# Side-chain replacements in a nanobody designed against a glutaredoxin

Target, glutaredoxin from a Spirochaetales bacterium: MFEQVEFTAVPGTKTEHDIAILALSTCGFCKRGMEFLQAQHFAYRFIYLDLIPPELKQKVKEEFKAKFQSSLSYPALVLDRQKMTIGFIKRQWEELLGISTEEIPEVLPSDGTEVD

Starting binder, a 118-residue nanobody (VHH): QVQLQESGGGLVQAGGSLRLSCAASGTISDNDEIGWYRQAPGKERELVAGIYGGDYIDYADSVKSRFTISRDNAKNTVYLQMNSLKPEDTAVYYCAAILFNDDDQAYWGQGTQVTVSS

Folding the sequences together gives this model.
Amino acid sequence: MFEQVEFTAVPGTKTEHDIAILALSTCGFCKRGMEFLQAQHFAYRFIYLDLIPPELKQKVKEEFKAKFQSSLSYPALVLDRQKMTIGFIKRQWEELLGISTEEIPEVLPSDGTEVD
Amino acid sequence: QVQLQESGGGLVQAGGSLRLSCAASGTISDNDEIGWYRQAPGKERELVAGIYGGDYIDYADSVKSRFTISRDNAKNTVYLQMNSLKPEDTAVYYCAAILFNDDDQAYWGQGTQVTVSS
């Protein structure tokens, strides 16, 4: 499970989970996902697969597919080496990480008052 | 391999609108990323709006509700509609694609200048 590559550790106060981010240094969605984790105070570890030797990158891609039956795409969040989600889709990350979110209505409040 | 060509930049007054276009030559699949980045002088390049997986869209908080990204697959073109422009939107805007199916190569357009005068 990705043992042949070195991750960069990012500290945080929420340490209950092993959060591994598979990323590319050129990927804006990857940056968004990591900013989200930092704002939520999670400890996590990440790797930029475009910055390691291609043979190691290929091995990570093969291990990911063998474990999860899905082709790696970026960012990938791997939780506790058992669950994953691909792409920074905020609600999917919140659900996977067990974050309660306050519901925000997409329309104006139900009392019928609209505000400009 | 993909080539990206931006167009639609220019000078506009605050409160105005511009529509950027990014014509792609080559195939960008549904599991790739394509989007718009911007870089203001002295600042880092930032993702403004992106499309992942064919249909998931993300916007920078600073442009949310004012900018709209869209794509026309028949024309292999991605658009950025920019409304209610502010002087802080002044930057070079880049189209970029990351192809995850082969070497995860990133392709960048040449950039188009957007200048918003107060």

The target site comprised loop residues L24, T26 and C27, the adjoining helix bearing G28, F29 and R32, the S70–P75 loop, the I86–K90 segment, and the helical lysines K57 and K61. The binder's framework, CDR1 and CDR2 gathered around target F29, while CDR3 reached target Y74 and the lysine pair. Numbering is sequential along each chain and follows no antibody scheme. All structures and changes in binding were computed, not measured.

## Trial 1: Y56T/D58A/I98V/F100Y

Y56T/D58A/I98V/F100Y made predicted binding weaker than that of the parent sequence, the best design so far. In CDR2, Y56 had rested on target F29, F88 and I89, and D58 had formed a salt bridge with target R32, which alanine cannot do. In CDR3, I98 had met target C27, and F100 target L24 and Y74. The variant had no reliable pose, leaving the cause unresolved.

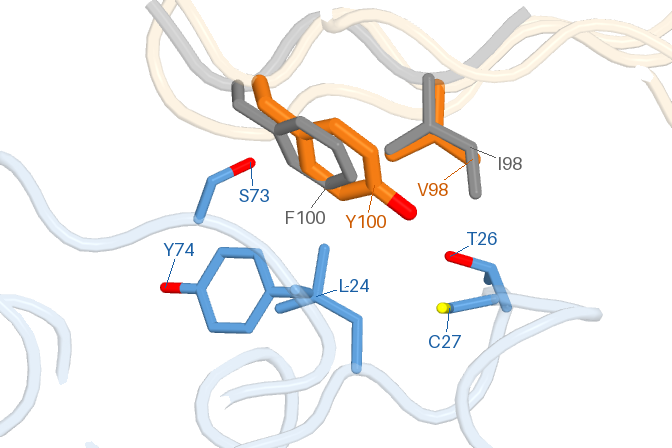
F100Y and I98V near target L24, C27 and Y74, with old side chains gray, new ones orange and target residues blue. Here and below, any dashes link polar atoms that lie close in one sampled model; the text counts only contacts that most of the models share.

## Trial 2: E33W/I98Y

E33W/I98Y was evaluated for its effect on binding, and the prediction was strongly unfavorable. E33 in CDR1 had lain against target F29, and binder I98 against nearby target C27. Large aromatic rings may have overcrowded this patch, although the new contacts could not be determined.

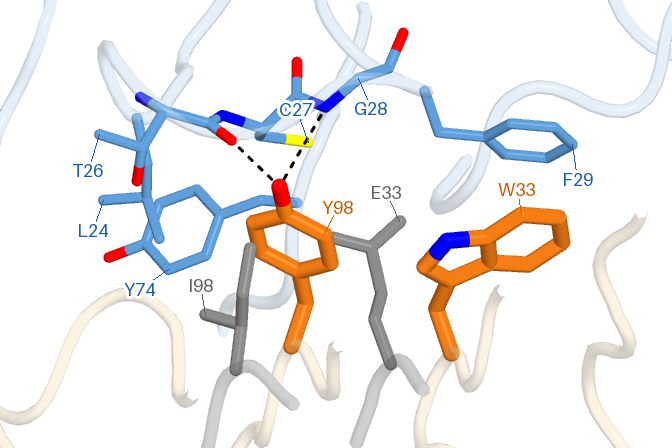
I98Y and E33W beside target C27, F29 and Y74.

## Trial 3: D58S/D104Y

The next trial concerned D58S/D104Y, which greatly hurt modelled binding. Binder D58 had paired with target R32, while D104 in CDR3 had bridged target K57 and K61 and hydrogen-bonded to target Y74. No dependable complex emerged, but removing acidic partners from both basic patches was a plausible cause.

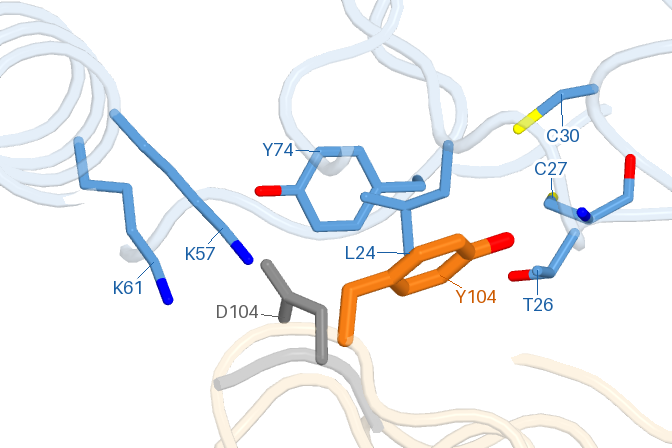
D104Y, superimposed on the parent pose, near target K57, K61 and Y74.

## Trial 4: E33I/D58P

Set against the parent sequence, E33I/D58P was far inferior in predicted binding. Both original side chains had touched target F29. Proline could not retain the salt bridge to target R32 and may also have distorted CDR2, though the variant's placement was too uncertain to show this.

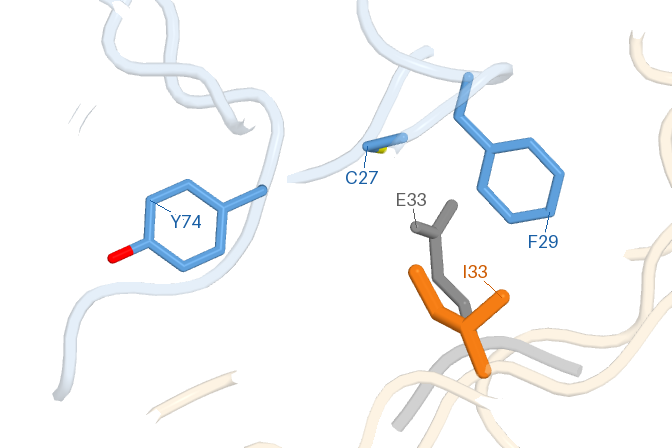
E33I beside target C27, F29 and Y74.

## Trial 5: I51N/A106S

I51N/A106S made computed binding weaker. I51 in CDR2 had only grazed target F29, and A106 in CDR3 had rested on target T26. Both replacements put polar groups at nonpolar positions, possibly disturbing packing within the binder or at the interface; no trustworthy pose was obtained.

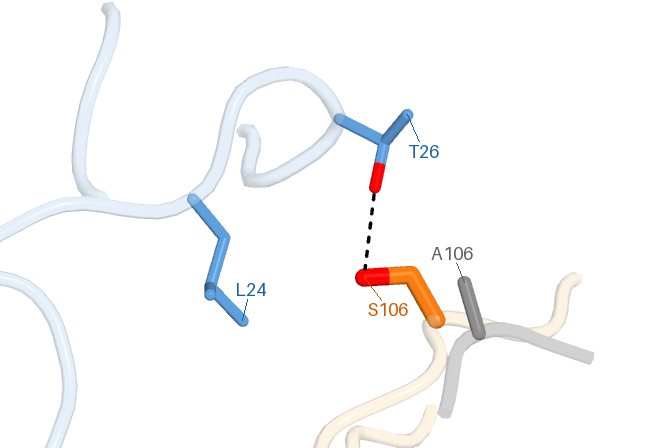
A106S near target L24 and T26.

## Trial 6: I98W/D103S

On evaluation, the predicted effect of I98W/D103S on binding was highly unfavorable. Binder I98 had contacted target C27, and D103 in CDR3 had hydrogen-bonded to target K57 through its backbone, as serine in principle also could. Crowding by tryptophan would agree with trial 2, but neither replacement was isolated and the new geometry was uncertain.

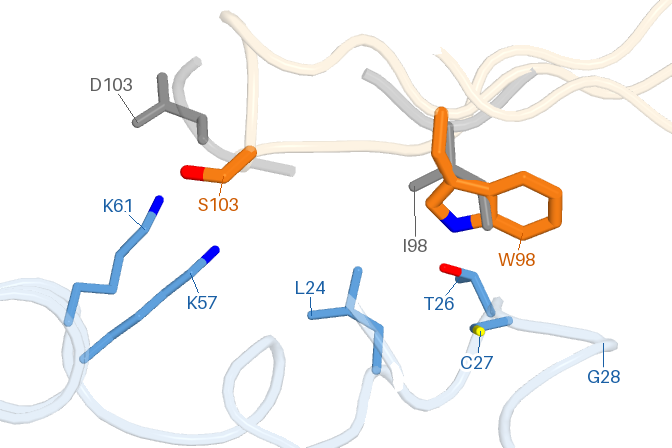
D103S and I98W, overlaid on the parent pose, near target C27, K57 and K61.

## Trial 7: Y56N/D103L

Y56N/D103L came next and was predicted to hurt binding severely. It removed the binder ring lying on target F29, F88 and I89, along with a negative charge near target K57. Weaker attraction to that lysine may have contributed, but without a credible model of the complex the two effects could not be separated.

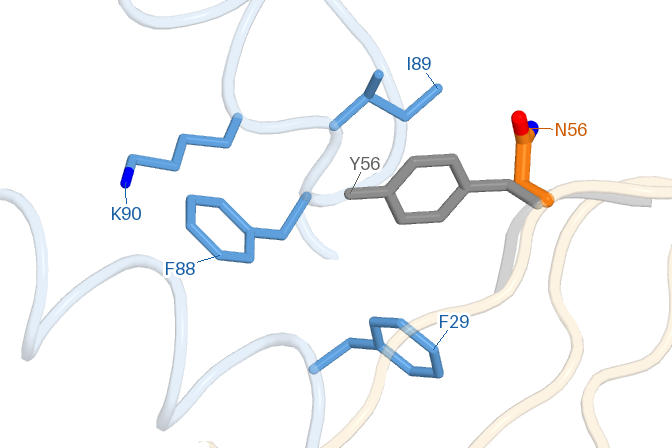
Y56N, placed on the parent pose, beside target F29, F88 and I89.

## Trial 8: E33W/G50M/Y59K/F100P

Compared with the parent sequence, E33W/G50M/Y59K/F100P showed far inferior modelled binding and no well-defined pose. Binder positions 33 and 50 gained bulk beside target F29, and position 59, whose backbone had bonded to target R32, gained a potentially repulsive positive charge. Proline removed the ring that had met target L24 and Y74. Any of these changes could have been responsible.

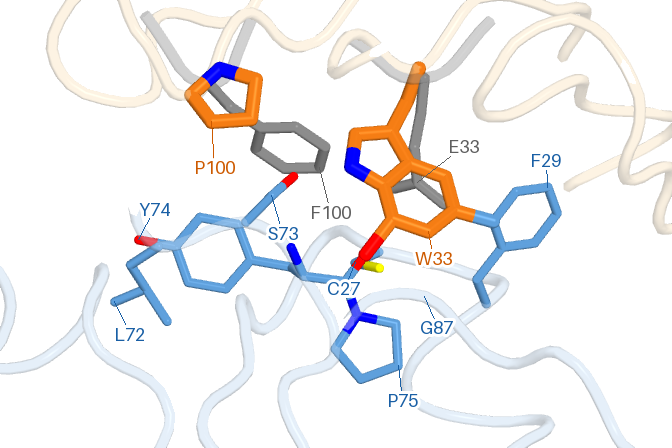
F100P and E33W near target C27, F29, S73 and Y74.

## Trial 9: Y52W/Y56S/I98V/F100Y

Y52W/Y56S/I98V/F100Y made predicted binding much weaker. Y52 in CDR2 had fitted against target F29, S73, I86 and G87, with a hydrogen bond to S73. Tryptophan may have been too large there, while binder positions 56 and 98 were shortened and position 100 gained a hydroxyl. The resulting contacts remained unknown.

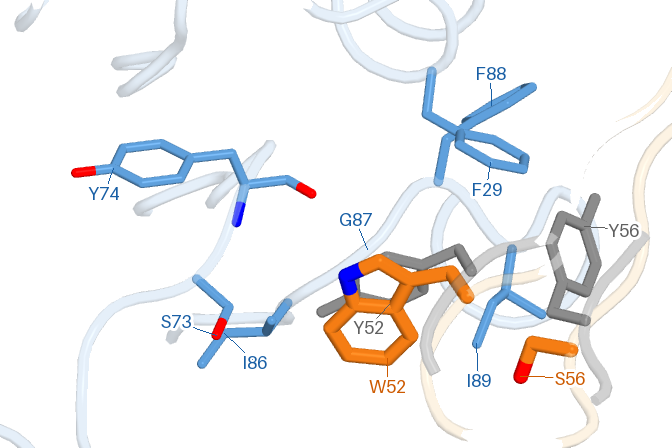
Y52W and Y56S among target F29, S73, I86 and I89.

## Trial 10: I51G/D58P/F100N/D103M

I51G/D58P/F100N/D103M was assessed, and its computed effect on binding was very unfavorable. The binder lost the acid paired with target R32, the ring against target L24 and Y74, and a charge near target K57. Glycine and proline might also have reshaped CDR2, but the variant could not be positioned reliably.

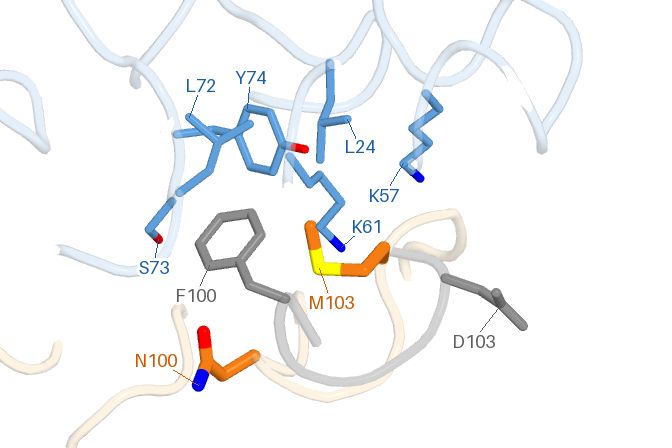
D103M and F100N, superimposed on the parent pose, near target L24, K57 and Y74.

## Trial 11: G50L/Y52L/Y56A/D104Y

This trial examined G50L/Y52L/Y56A/D104Y, which sharply reduced expected binding. The CDR2 replacements remodelled the surface facing target F29, and D104Y again removed the carboxylate shared by target K57 and K61. No convincing pose resulted. The parallel with trial 3 suggested that this charge mattered, without isolating it.

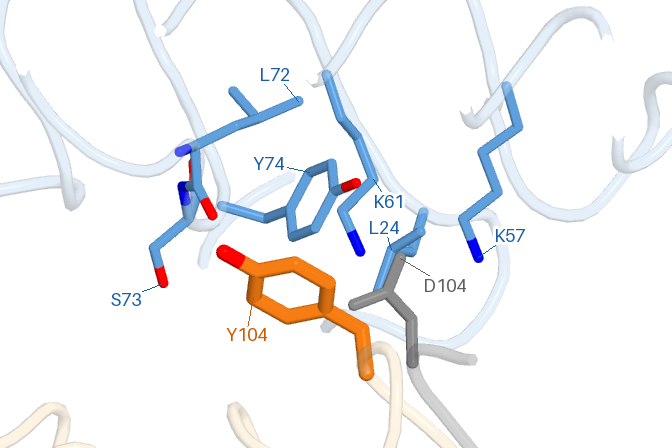
D104Y, overlaid on the parent pose, beside target L24, K57, K61 and Y74.

## Trial 12: I51F/Y56L

Relative to the parent sequence, I51F/Y56L was inferior in predicted binding. Binder position 51 still only brushed target F29, and L56 kept contact with target I89 but not F29 or F88. Binder Y52 left target S73 and hydrogen-bonded to the backbone of target F88. Target R32 gained a salt bridge with binder D61 but lost its bond to the backbone of binder L47. The gains apparently did not offset the losses.

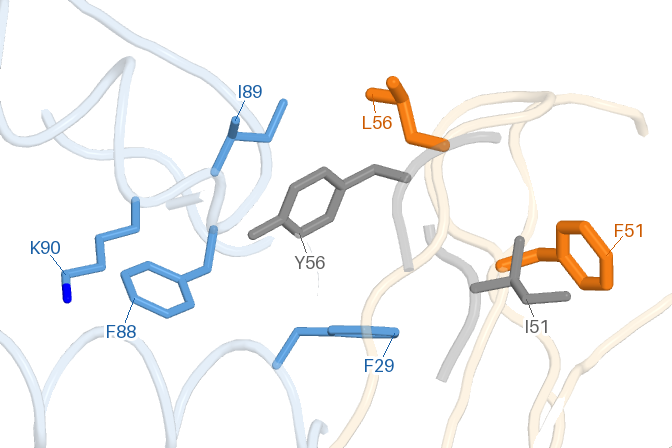
Y56L and I51F near target F29, F88 and I89.

## Trial 13: Y52M/A106R

Y52M/A106R made modelled binding weaker. Methionine lacked the hydroxyl of binder Y52, which had bonded to target S73, and arginine put a long cationic chain where alanine had met target T26. That charge may have suited the basic site poorly, though the binding geometry was unresolved.

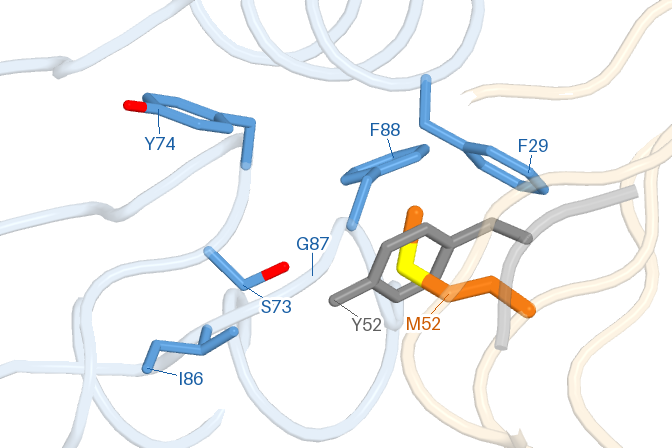
Y52M beside target F29, S73, I86 and G87.

## Trial 14: E33Q/I51L

E33Q/I51L was evaluated for its effect on binding, and the prediction was favorable. Binder Q33 stayed against target F29 and added a hydrogen bond to the backbone of target Y74, while binder L51 remained marginal to the interface. Unlike a carboxylate, an amide can donate hydrogen bonds. This may have outweighed the loss of the salt bridge from binder E44 to target K31 and the bond from binder Y52 to target S73, although L51 could also have contributed. The variant became the parent sequence.

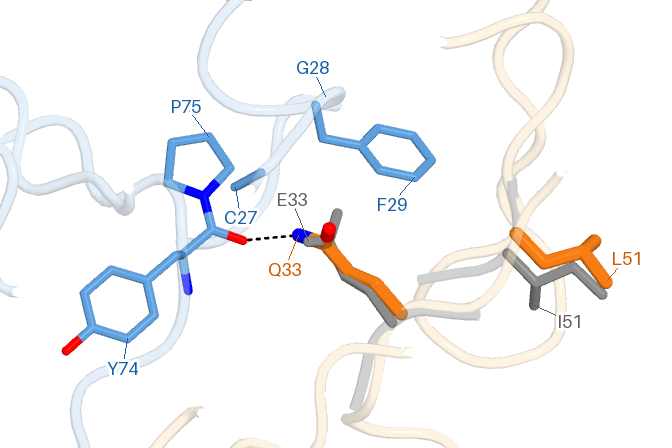
E33Q and I51L near target F29, Y74 and P75.

## Trial 15: Y52I/Y56N/I98L/A106L

Next was Y52I/Y56N/I98L/A106L, which greatly helped predicted binding. In CDR2, the smaller I52 and N56 still reached target F29 and I89, respectively. In CDR3, position 98 shifted from target C27 to Y74, and L106 covered target C27 as well as T26. Binder F100 moved from target Y74 to S71 and I86, and binder D104 exchanged packing against target L24 for K61.

A better hydrophobic fit across CDR3 was a plausible explanation, but no single replacement could be credited. All four were carried into the parent sequence.

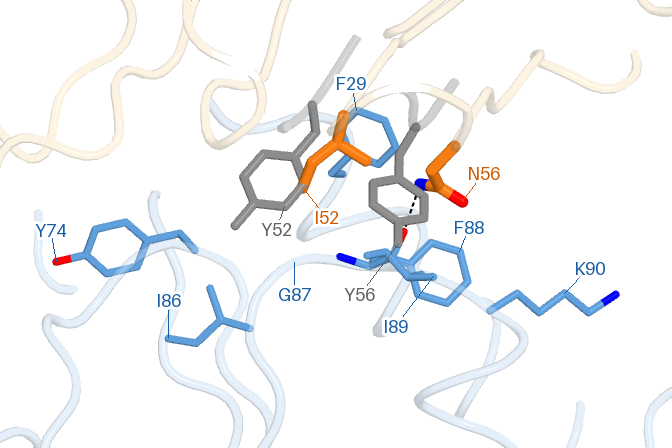
Y52I and Y56N beside target F29, G87, F88 and I89.

## Trial 16: Q33W/I52D/N56I/D104E

Set against the updated parent sequence, Q33W/I52D/N56I/D104E was far inferior in computed binding and lacked a reliable pose. It removed the amide bonded to the target Y74 backbone, put a charge beside target F29 and changed the residue facing target I89. Binder E104 remained acidic, but its extra length may have misaligned the bridges to target K57 and K61.

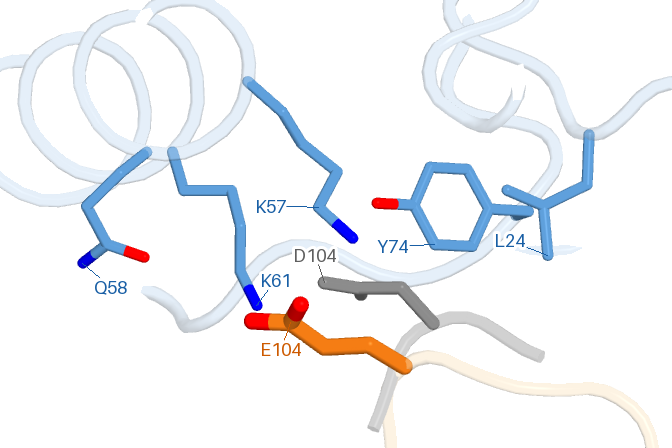
D104E, placed on the parent pose, near target K57, K61 and Y74.

## Trial 17: I34F/L51I/N56Y/L98E

I34F/L51I/N56Y/L98E made predicted binding much weaker. Binder F34, in CDR1, and I51 only skimmed target F29, binder Y56 retained target I89, and binder D58 no longer lay against target F29. Binder E98 kept leucine's contact with target Y74 and added hydrogen bonds to its backbone and to target S73. The cost of stripping water from a carboxylate may have exceeded the value of those bonds, although the other replacements could have shared the blame.

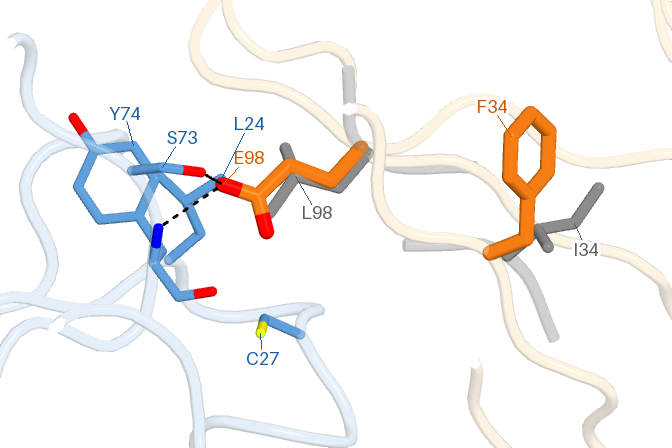
L98E and I34F near target C27, S73 and Y74.

## Trial 18: Y59H/L98K

When Y59H/L98K was assessed, the binding prediction was strongly unfavorable. Binder Y59 had by then made only slight contact with target R32, whereas binder L98 had rested on target Y74. The new contacts were indeterminate, but the result, taken with trial 17, suggested that position 98 tolerated neither charge well.

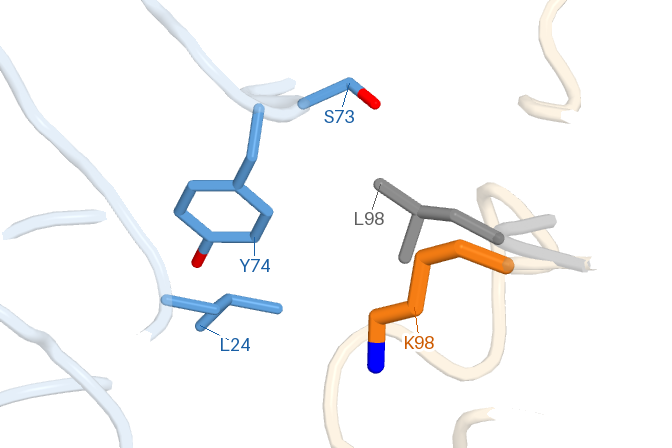
L98K beside target L24, S73 and Y74.

## Trial 19: N101G/Q105K

This trial concerned N101G/Q105K in CDR3, which helped modelled binding. Binder position 101, previously without a stable target contact, now grazed target S71, L72 and S73, while K105, like glutamine, only brushed target L24. These light contacts did not explain the gain, though glycine may have eased the loop's conformation. Both replacements were retained.

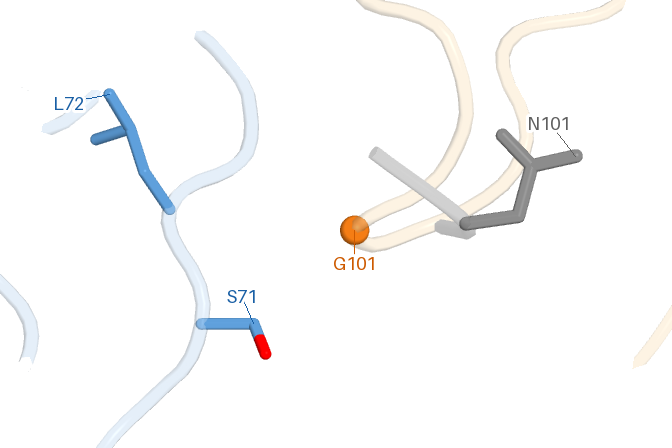
N101G near target S71 and L72.

## Final design and target preferences

The best design carried E33Q/I51L/Y52I/Y56N/I98L/N101G/Q105K/A106L. It had a confidently modelled interface and was predicted to bind far better than the starting nanobody.

Final sequence: QVQLQESGGGLVQAGGSLRLSCAASGTISDNDQIGWYRQAPGKERELVAGLIGGDNIDYADSVKSRFTISRDNAKNTVYLQMNSLKPEDTAVYYCAALLFGDDDKLYWGQGTQVTVSS

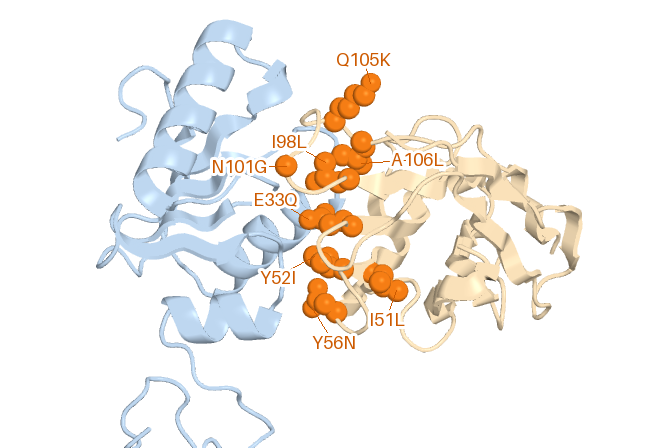
The final complex, with the target pale blue, the binder pale orange and side chains that differ from the start shown as orange spheres.

The predictions favored a hydrophobic center built largely from medium-sized aliphatic side chains. Binder L47 and I52 met target F29, binder L98 met target Y74, and binder L106 covered target T26 and C27. The ring of binder F100 lay against target S73 and I86. Neutral polar groups suited the target's accessible backbone, with binder Q33, Y37 and N56 hydrogen-bonding to target Y74, G28 and F88, respectively.

The predictions also favored keeping aspartate at both basic patches, with binder D58 opposite target R32 and binder D104 opposite target K57 and K61. They disfavored variants that replaced either aspartate, put tryptophan at binder position 33 or 52, enlarged binder G50, or gave binder position 98 an aromatic or charged side chain. Because every trial combined replacements, these preferences remain inferences. Together they point to close aliphatic packing in the center, neutral hydrogen-bonding groups against the backbone, and acidic side chains where the target offers a positive partner.